The target, a ricin B lectin domain-containing protein from an unclassified Streptomyces, has this sequence: MRFRAVLSVAASAAAALAFATPANAEGGAFLIRDARSGRCLTVEHGREGALGECSPAAAWRVIRRGGDEFQIAEVRGEDRCLRLAPVPIFPPFTDVARCGEGRDLWQIRRAHEGFVITSAHTDLNLTPRGDRVVAEPGSPAEWHLQPVD

The starting design, a 92-residue minibinder, has this one: GITVRFSEEEVEKNENYTQEELKEAAIEIAFKGLYLVLNPDKSEEDYEALEKTREELIKFFNEKGISDEQIKAITKFLLSVIEDLLEKKKKQ

Structure prediction before any mutation:
Amino acid sequence: MRFRAVLSVAASAAAALAFATPANAEGGAFLIRDARSGRCLTVEHGREGALGECSPAAAWRVIRRGGDEFQIAEVRGEDRCLRLAPVPIFPPFTDVARCGEGRDLWQIRRAHEGFVITSAHTDLNLTPRGDRVVAEPGSPAEWHLQPVD
Amino acid sequence: GITVRFSEEEVEKNENYTQEELKEAAIEIAFKGLYLVLNPDKSEEDYEALEKTREELIKFFNEKGISDEQIKAITKFLLSVIEDLLEKKKKQ
């Protein structure tokens, strides 16, 4: 019982392959977890990019769209992607909208503790600010892409 | 639309403007655009959002190593958002 549980944990730890490149992550579902706080990128109030509880409901699909550009799509629901919100506020905050409506392309690059996620439109980095998630300059937040299942 | 004074064409045609002129233009666009798309009965919260946005842009533009391309990209982003919001209001 404990040996099988440890082996299951080891298999889950072997899923540290979750830190694999975005190319290996294509098509799978992931929690996108802020390395500093351990909280996950979620959608709050039906639309807003935010930090919240790491549960299967917070899972995302990371979809390569060409070159080093990716869409970050909700696993549930119909075809919504993380984007810079269409509000003329700086730093831009994030929300979700139908994939392909614009401002929903991201670059995902390996960094020291995890990945830096950068808007392809502004070169600003996906970053927690309180409970909201914005795109801003400066020292980037690092994110863990943790497979669900 | 007709209510937005600055366009993507004007941003692209600023080939000989100084970086300070580009920063000032971006701040003016953000402030005027946000003012135009906010609630007609502008609340205290709306004015606070305008001022915060202006302050954050100034702070960002005063960082070392900011490039003309970054300023233009942010201006283009803000203009596109303002145009989308104005178009949405027009269809209501």

The site centers on a proline-rich target loop running from P86 to P92, with F90 in its middle and R103, T122, R129 and P137 nearby. The binder meets it mainly with helices 3 and 4, which set hydrophobic side chains against the loop and acidic ones against the two arginines. All the structures and binding effects described here are inferred by computation, and none has been measured. Each mutant is compared with the parent sequence, the best design up to that point, and every replacement is in the binder.

F77I, in helix 4, is predicted to weaken binding. The parent's phenylalanine lies against the target's L84, P92, R103 and T122, whereas the isoleucine mutant has no reliable placement on the target. A shorter, branched side chain probably cannot span those residues as a flat ring does.

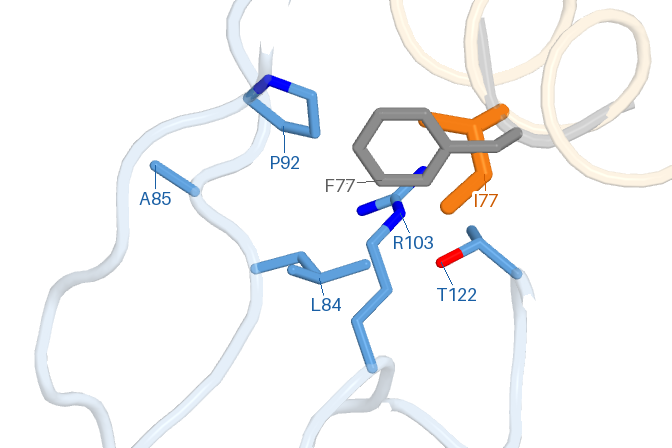
F77I beside the target's L84, P92, R103 and T122, with the old side chain gray, the new one orange and target residues blue. In every panel, a dashed line is a polar contact in that particular model; the description keeps to bonds found in a majority of the models.

Combining F60L with F77I is also expected to hurt. F60, in helix 3, rests on the target's F90 and P137, so this mutant gives up two aromatic rings, and its binding mode is uncertain. Since F77I is unfavorable alone, we learn little about leucine at 60.

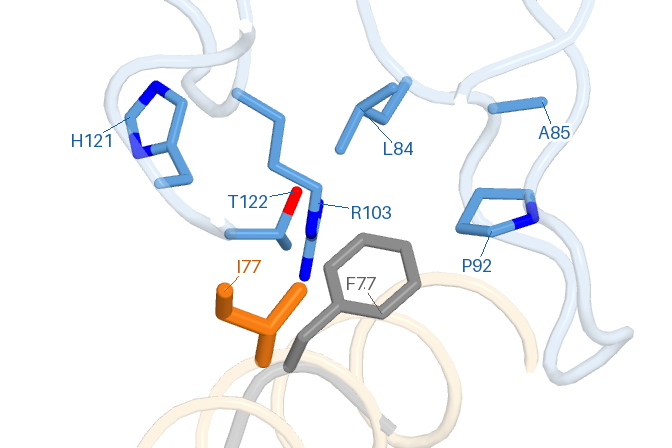
F77I from the double mutant, overlaid on the parent's pose near the target's L84, P92, R103 and T122.

V81L is predicted to be damaging. This helix 4 valine fits against the target's P86, V87 and P88, and with leucine no convincing complex emerges. Both residues are hydrophobic, which suggests that shape matters here and that the loop leaves little room for extra length.

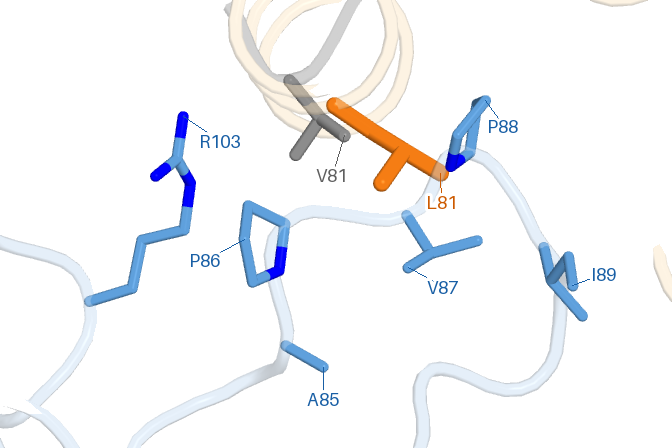
V81L overlaid on the parent's pose, by the target's P86, V87 and P88.

The pair A73F and F77L is expected to weaken binding. In helix 4, A73 only grazes the target's H121, while F77 is well engaged one turn along. The mutant cannot be placed with confidence, so a ring at 73 apparently does not make up for the one removed at 77, and may add crowding of its own.

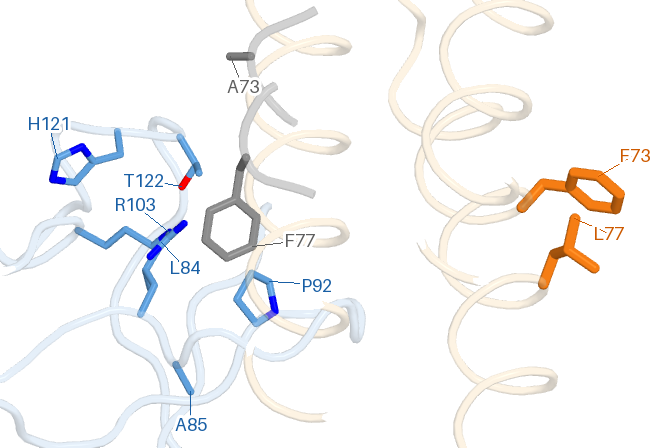
F77L and A73F overlaid on the parent's pose, near the target's L84, P92, R103, H121 and T122.

Together, E56I and S80L are predicted to hurt. E56, in helix 3, lies on the target's F90 and P91 and forms a salt bridge with its R129. S80, in helix 4, hydrogen-bonds to the target's R103, backbone included. Aliphatic side chains can supply neither polar interaction, and either loss could explain why the model settles on no clear arrangement.

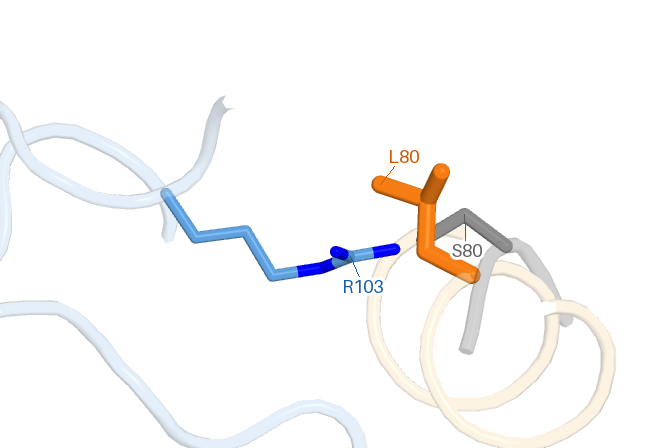
S80L overlaid on the parent's pose, next to the target's R103.

For E56D alone, the prediction is weaker binding, with no trustworthy complex. Aspartate keeps the charge but is one methylene shorter. In this parent, glutamate's length may be what lets it lie along the target's F90 and P91 and still reach R129.

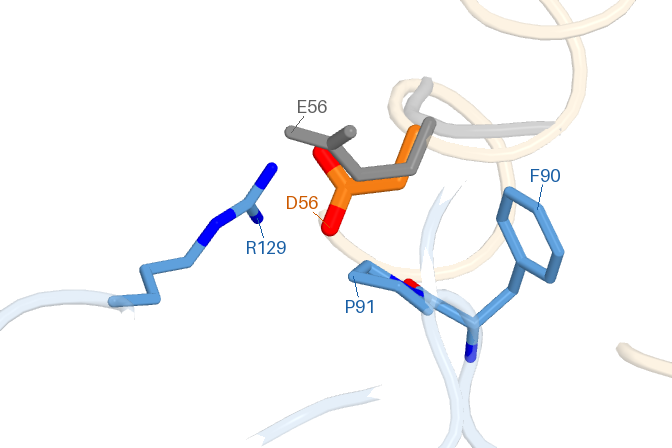
E56D overlaid on the parent's pose, with the target's F90, P91 and R129.

E63L, in helix 3, is predicted to be tolerated, with about the same binding. Glutamate only brushes the target's P137, and leucine settles against it. That added hydrophobic contact brings no clear benefit, so the parent sequence keeps E63.

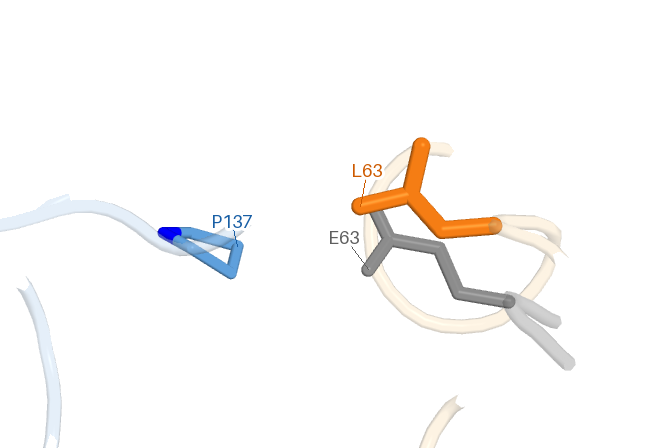
E63L beside the target's P137.

Introducing S80W with V81L is expected to be damaging, and leaves the binder's position unresolved. Tryptophan puts a bulky ring where a small serine hydrogen-bonds to the target's R103. Leucine at 81 is already unfavorable by itself, though, so the cost of the tryptophan is unknown.

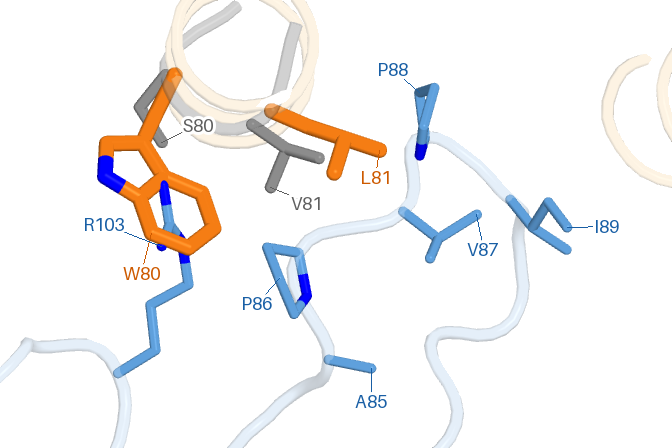
V81L and S80W overlaid on the parent's pose, by the target's P86, V87, P88 and R103.

S80N with V81I is predicted to weaken binding as well. Asparagine remains polar and isoleucine keeps valine's branching, yet no dependable binding mode is found. Both are larger than the residues they replace, hinting at a tight fit against the target's R103 and P86 to P88, although the two effects cannot be separated.

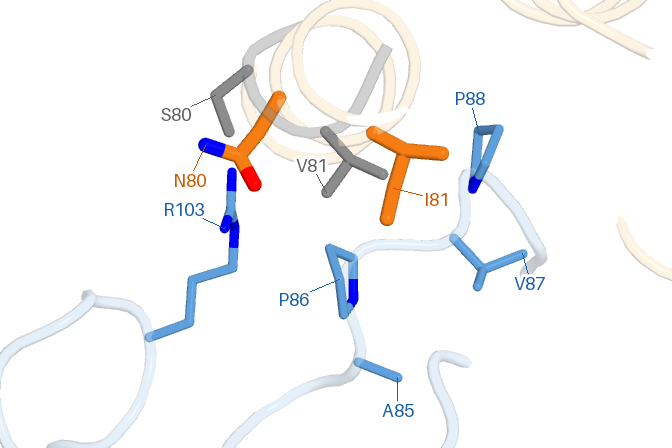
V81I and S80N overlaid on the parent's pose, facing the target's P86, V87, P88 and R103.

The mutant carrying F77V and V81N is expected to bind less well. Valine offers much less surface to the target's L84, P92, R103 and T122, and asparagine brings a polar amide to the nonpolar P86 to P88 stretch. Its placement is doubtful, plausibly because both changes erode the hydrophobic face of helix 4.

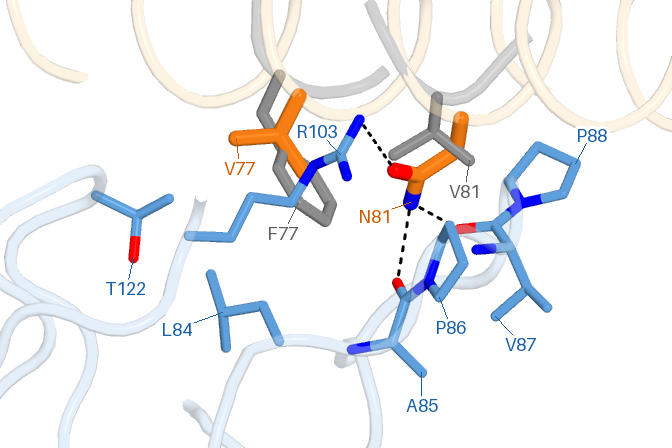
V81N and F77V with the target's L84, P86, V87, P88, R103 and T122.

I74F, also in helix 4, is predicted to be advantageous. Isoleucine touches only the target's F90, while phenylalanine keeps that contact and extends to P92, T122 and L124. The ring seems to fill hydrophobic space that was left open. Around it, the binder's F60 gains the target's P91 and P92 and its I66 gains P137, although its V81 loses P88. This mutant becomes the parent sequence.

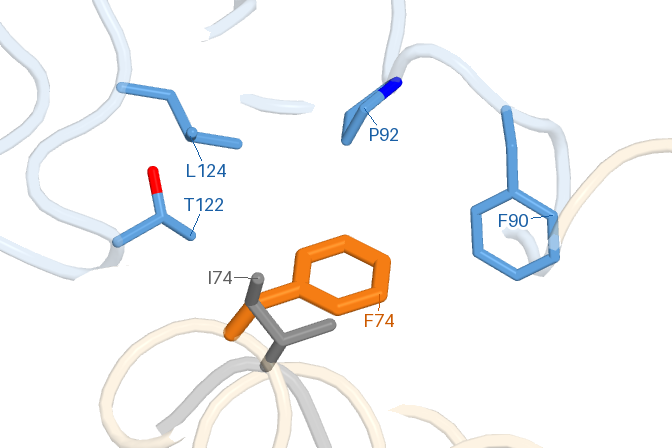
I74F among the target's F90, P92, T122 and L124.

Adding A49L and A73S is predicted to strengthen binding greatly. Position 49, in helix 3, has no persistent target contact before or after, and position 73 lies against the target's T122 as either alanine or serine. The binder's L34 also loses its contact with the target's P88. The contacts do not explain the gain, and neither replacement can be credited alone. Both pass into the parent sequence, alongside F74.

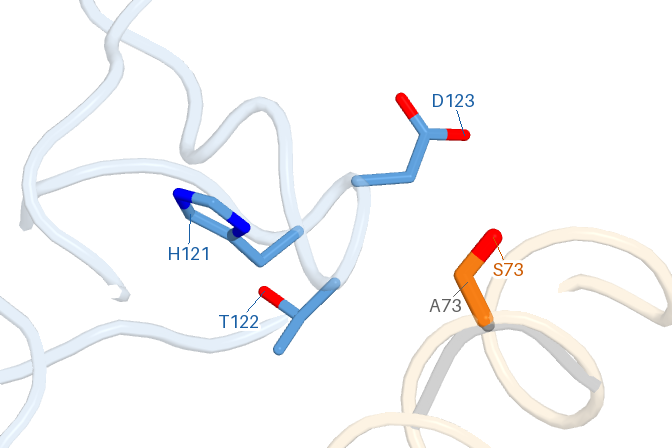
A73S near the target's H121, T122 and D123.

Q70Y is expected to hurt badly. In the current parent, this helix 4 glutamine hydrogen-bonds to the backbone of the target's D123 and nestles against D123, L124 and P137. With tyrosine, no credible complex is obtained. A rigid ring probably cannot occupy that space and reproduce the amide's hydrogen bond.

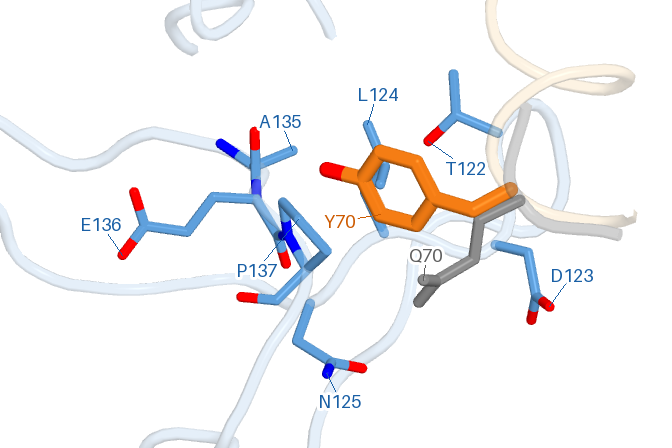
Q70Y overlaid on the parent's pose, near the target's D123, L124 and P137.

I29N together with D46L is predicted to be severely damaging, leaving the binding mode undefined. Neither I29 in helix 2 nor D46 in helix 3 touches the target consistently, so lost contacts offer no explanation. Swapping nonpolar for polar at one position, and the reverse at the other, may disturb the binder's own fold.

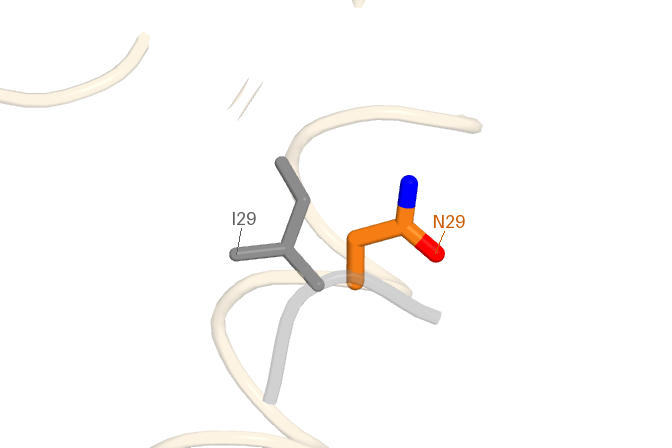
I29N overlaid on the parent's pose, with no target residue near enough to be shown.

With E63Q and L78M, binding is predicted to weaken sharply. E63 now forms a salt bridge with the target's R129, which it did not in the starting design, and L78 in helix 4 rests on the target's F90. Glutamine removes the charge and methionine substitutes a more flexible chain. Either could account for the mutant's uncertain placement, and the earlier tolerance of leucine at 63 need not apply to this parent.

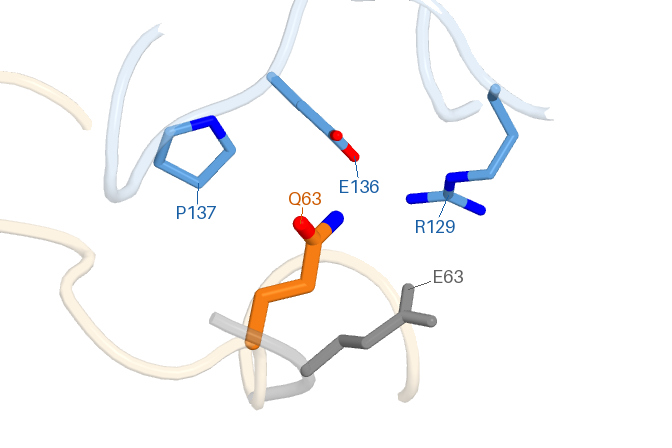
E63Q with the target's R129, E136 and P137.

S73A plus V81F is expected to hurt greatly, and yields no well-defined complex. The first replacement restores alanine beside the target's T122, and the second puts a large ring where valine meets its P86 and V87. Crowding at 81 would fit the leucine result, but losing the serine may contribute too.

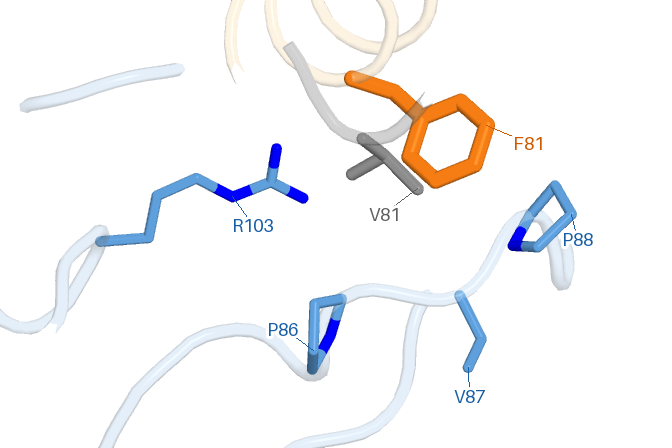
V81F by the target's P86, V87, P88 and R103.

E56P with D84S is predicted to weaken binding. By now E56 only skims the target's F90, and proline makes no lasting contact and may distort helix 3. In helix 4, D84 forms a salt bridge with the target's R103, which serine scarcely reaches. The binder shifts: its I29 picks up the target's P88 and I89 and its L34 picks up F90, while its L57 and F60 both leave F90, and F60 also leaves P91. The new contacts apparently do not repay those losses, and the parent sequence stands.

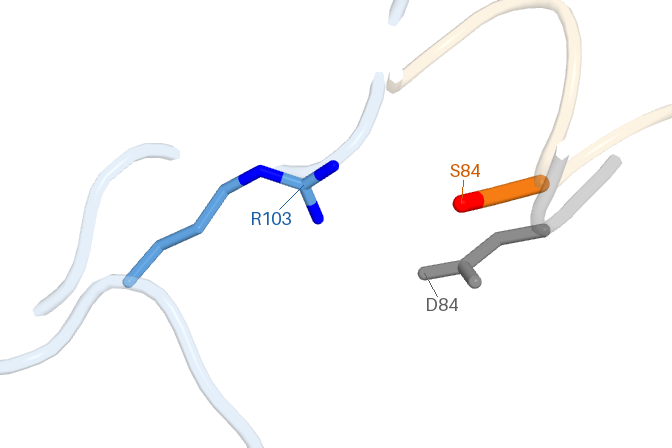
D84S beside the target's R103.

The best design overall carries A49L, A73S and I74F. It is predicted to bind far better than the starting design, with a confidently modelled interface, and its sequence is: GITVRFSEEEVEKNENYTQEELKEAAIEIAFKGLYLVLNPDKSEEDYELLEKTREELIKFFNEKGISDEQIKSFTKFLLSVIEDLLEKKKKQ

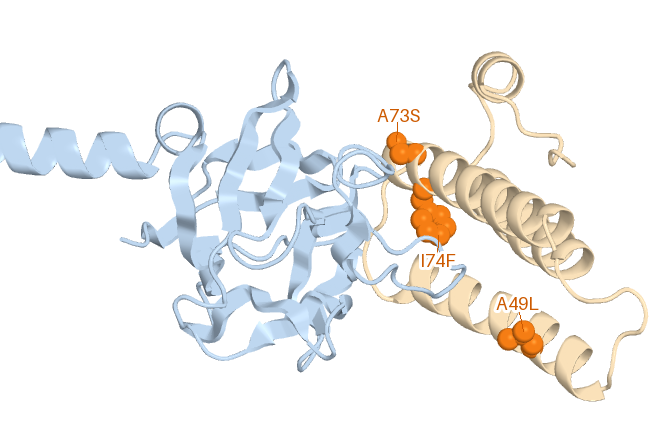
The whole final complex, with the target pale blue, the binder pale orange and side chains that differ from the start as orange spheres.

For this target, the predictions favor a close hydrophobic fit around the proline-rich loop. The binder's L57, F60, F74 and L78 gather on the target's F90, and its F60, F74 and F77 meet P92. The case for an aromatic ring is clearest at 74 and 77, where phenylalanine outperforms isoleucine in single replacements. Position 81 is best left as a compact valine against the target's P86 and V87, with the binder's L85 covering P88.

Around that core, the predictions favor polar partners: a small hydrogen-bonding residue at 80 and an acid at 84 for the target's R103, glutamine at 70 for the D123 backbone, and glutamate at 63 for R129. Of these, only Q70 is tested alone in the role described. The binder's loop from K64 to I66 completes the edge along the target's E136 to G138, and L49 and S73 are worth keeping as a pair. The changes to avoid are smaller aliphatic residues at 77, larger residues at 81, tyrosine at 70 and removal of the arginines' partners. Even positions away from the target deserve care, since changing them can undo the predicted complex.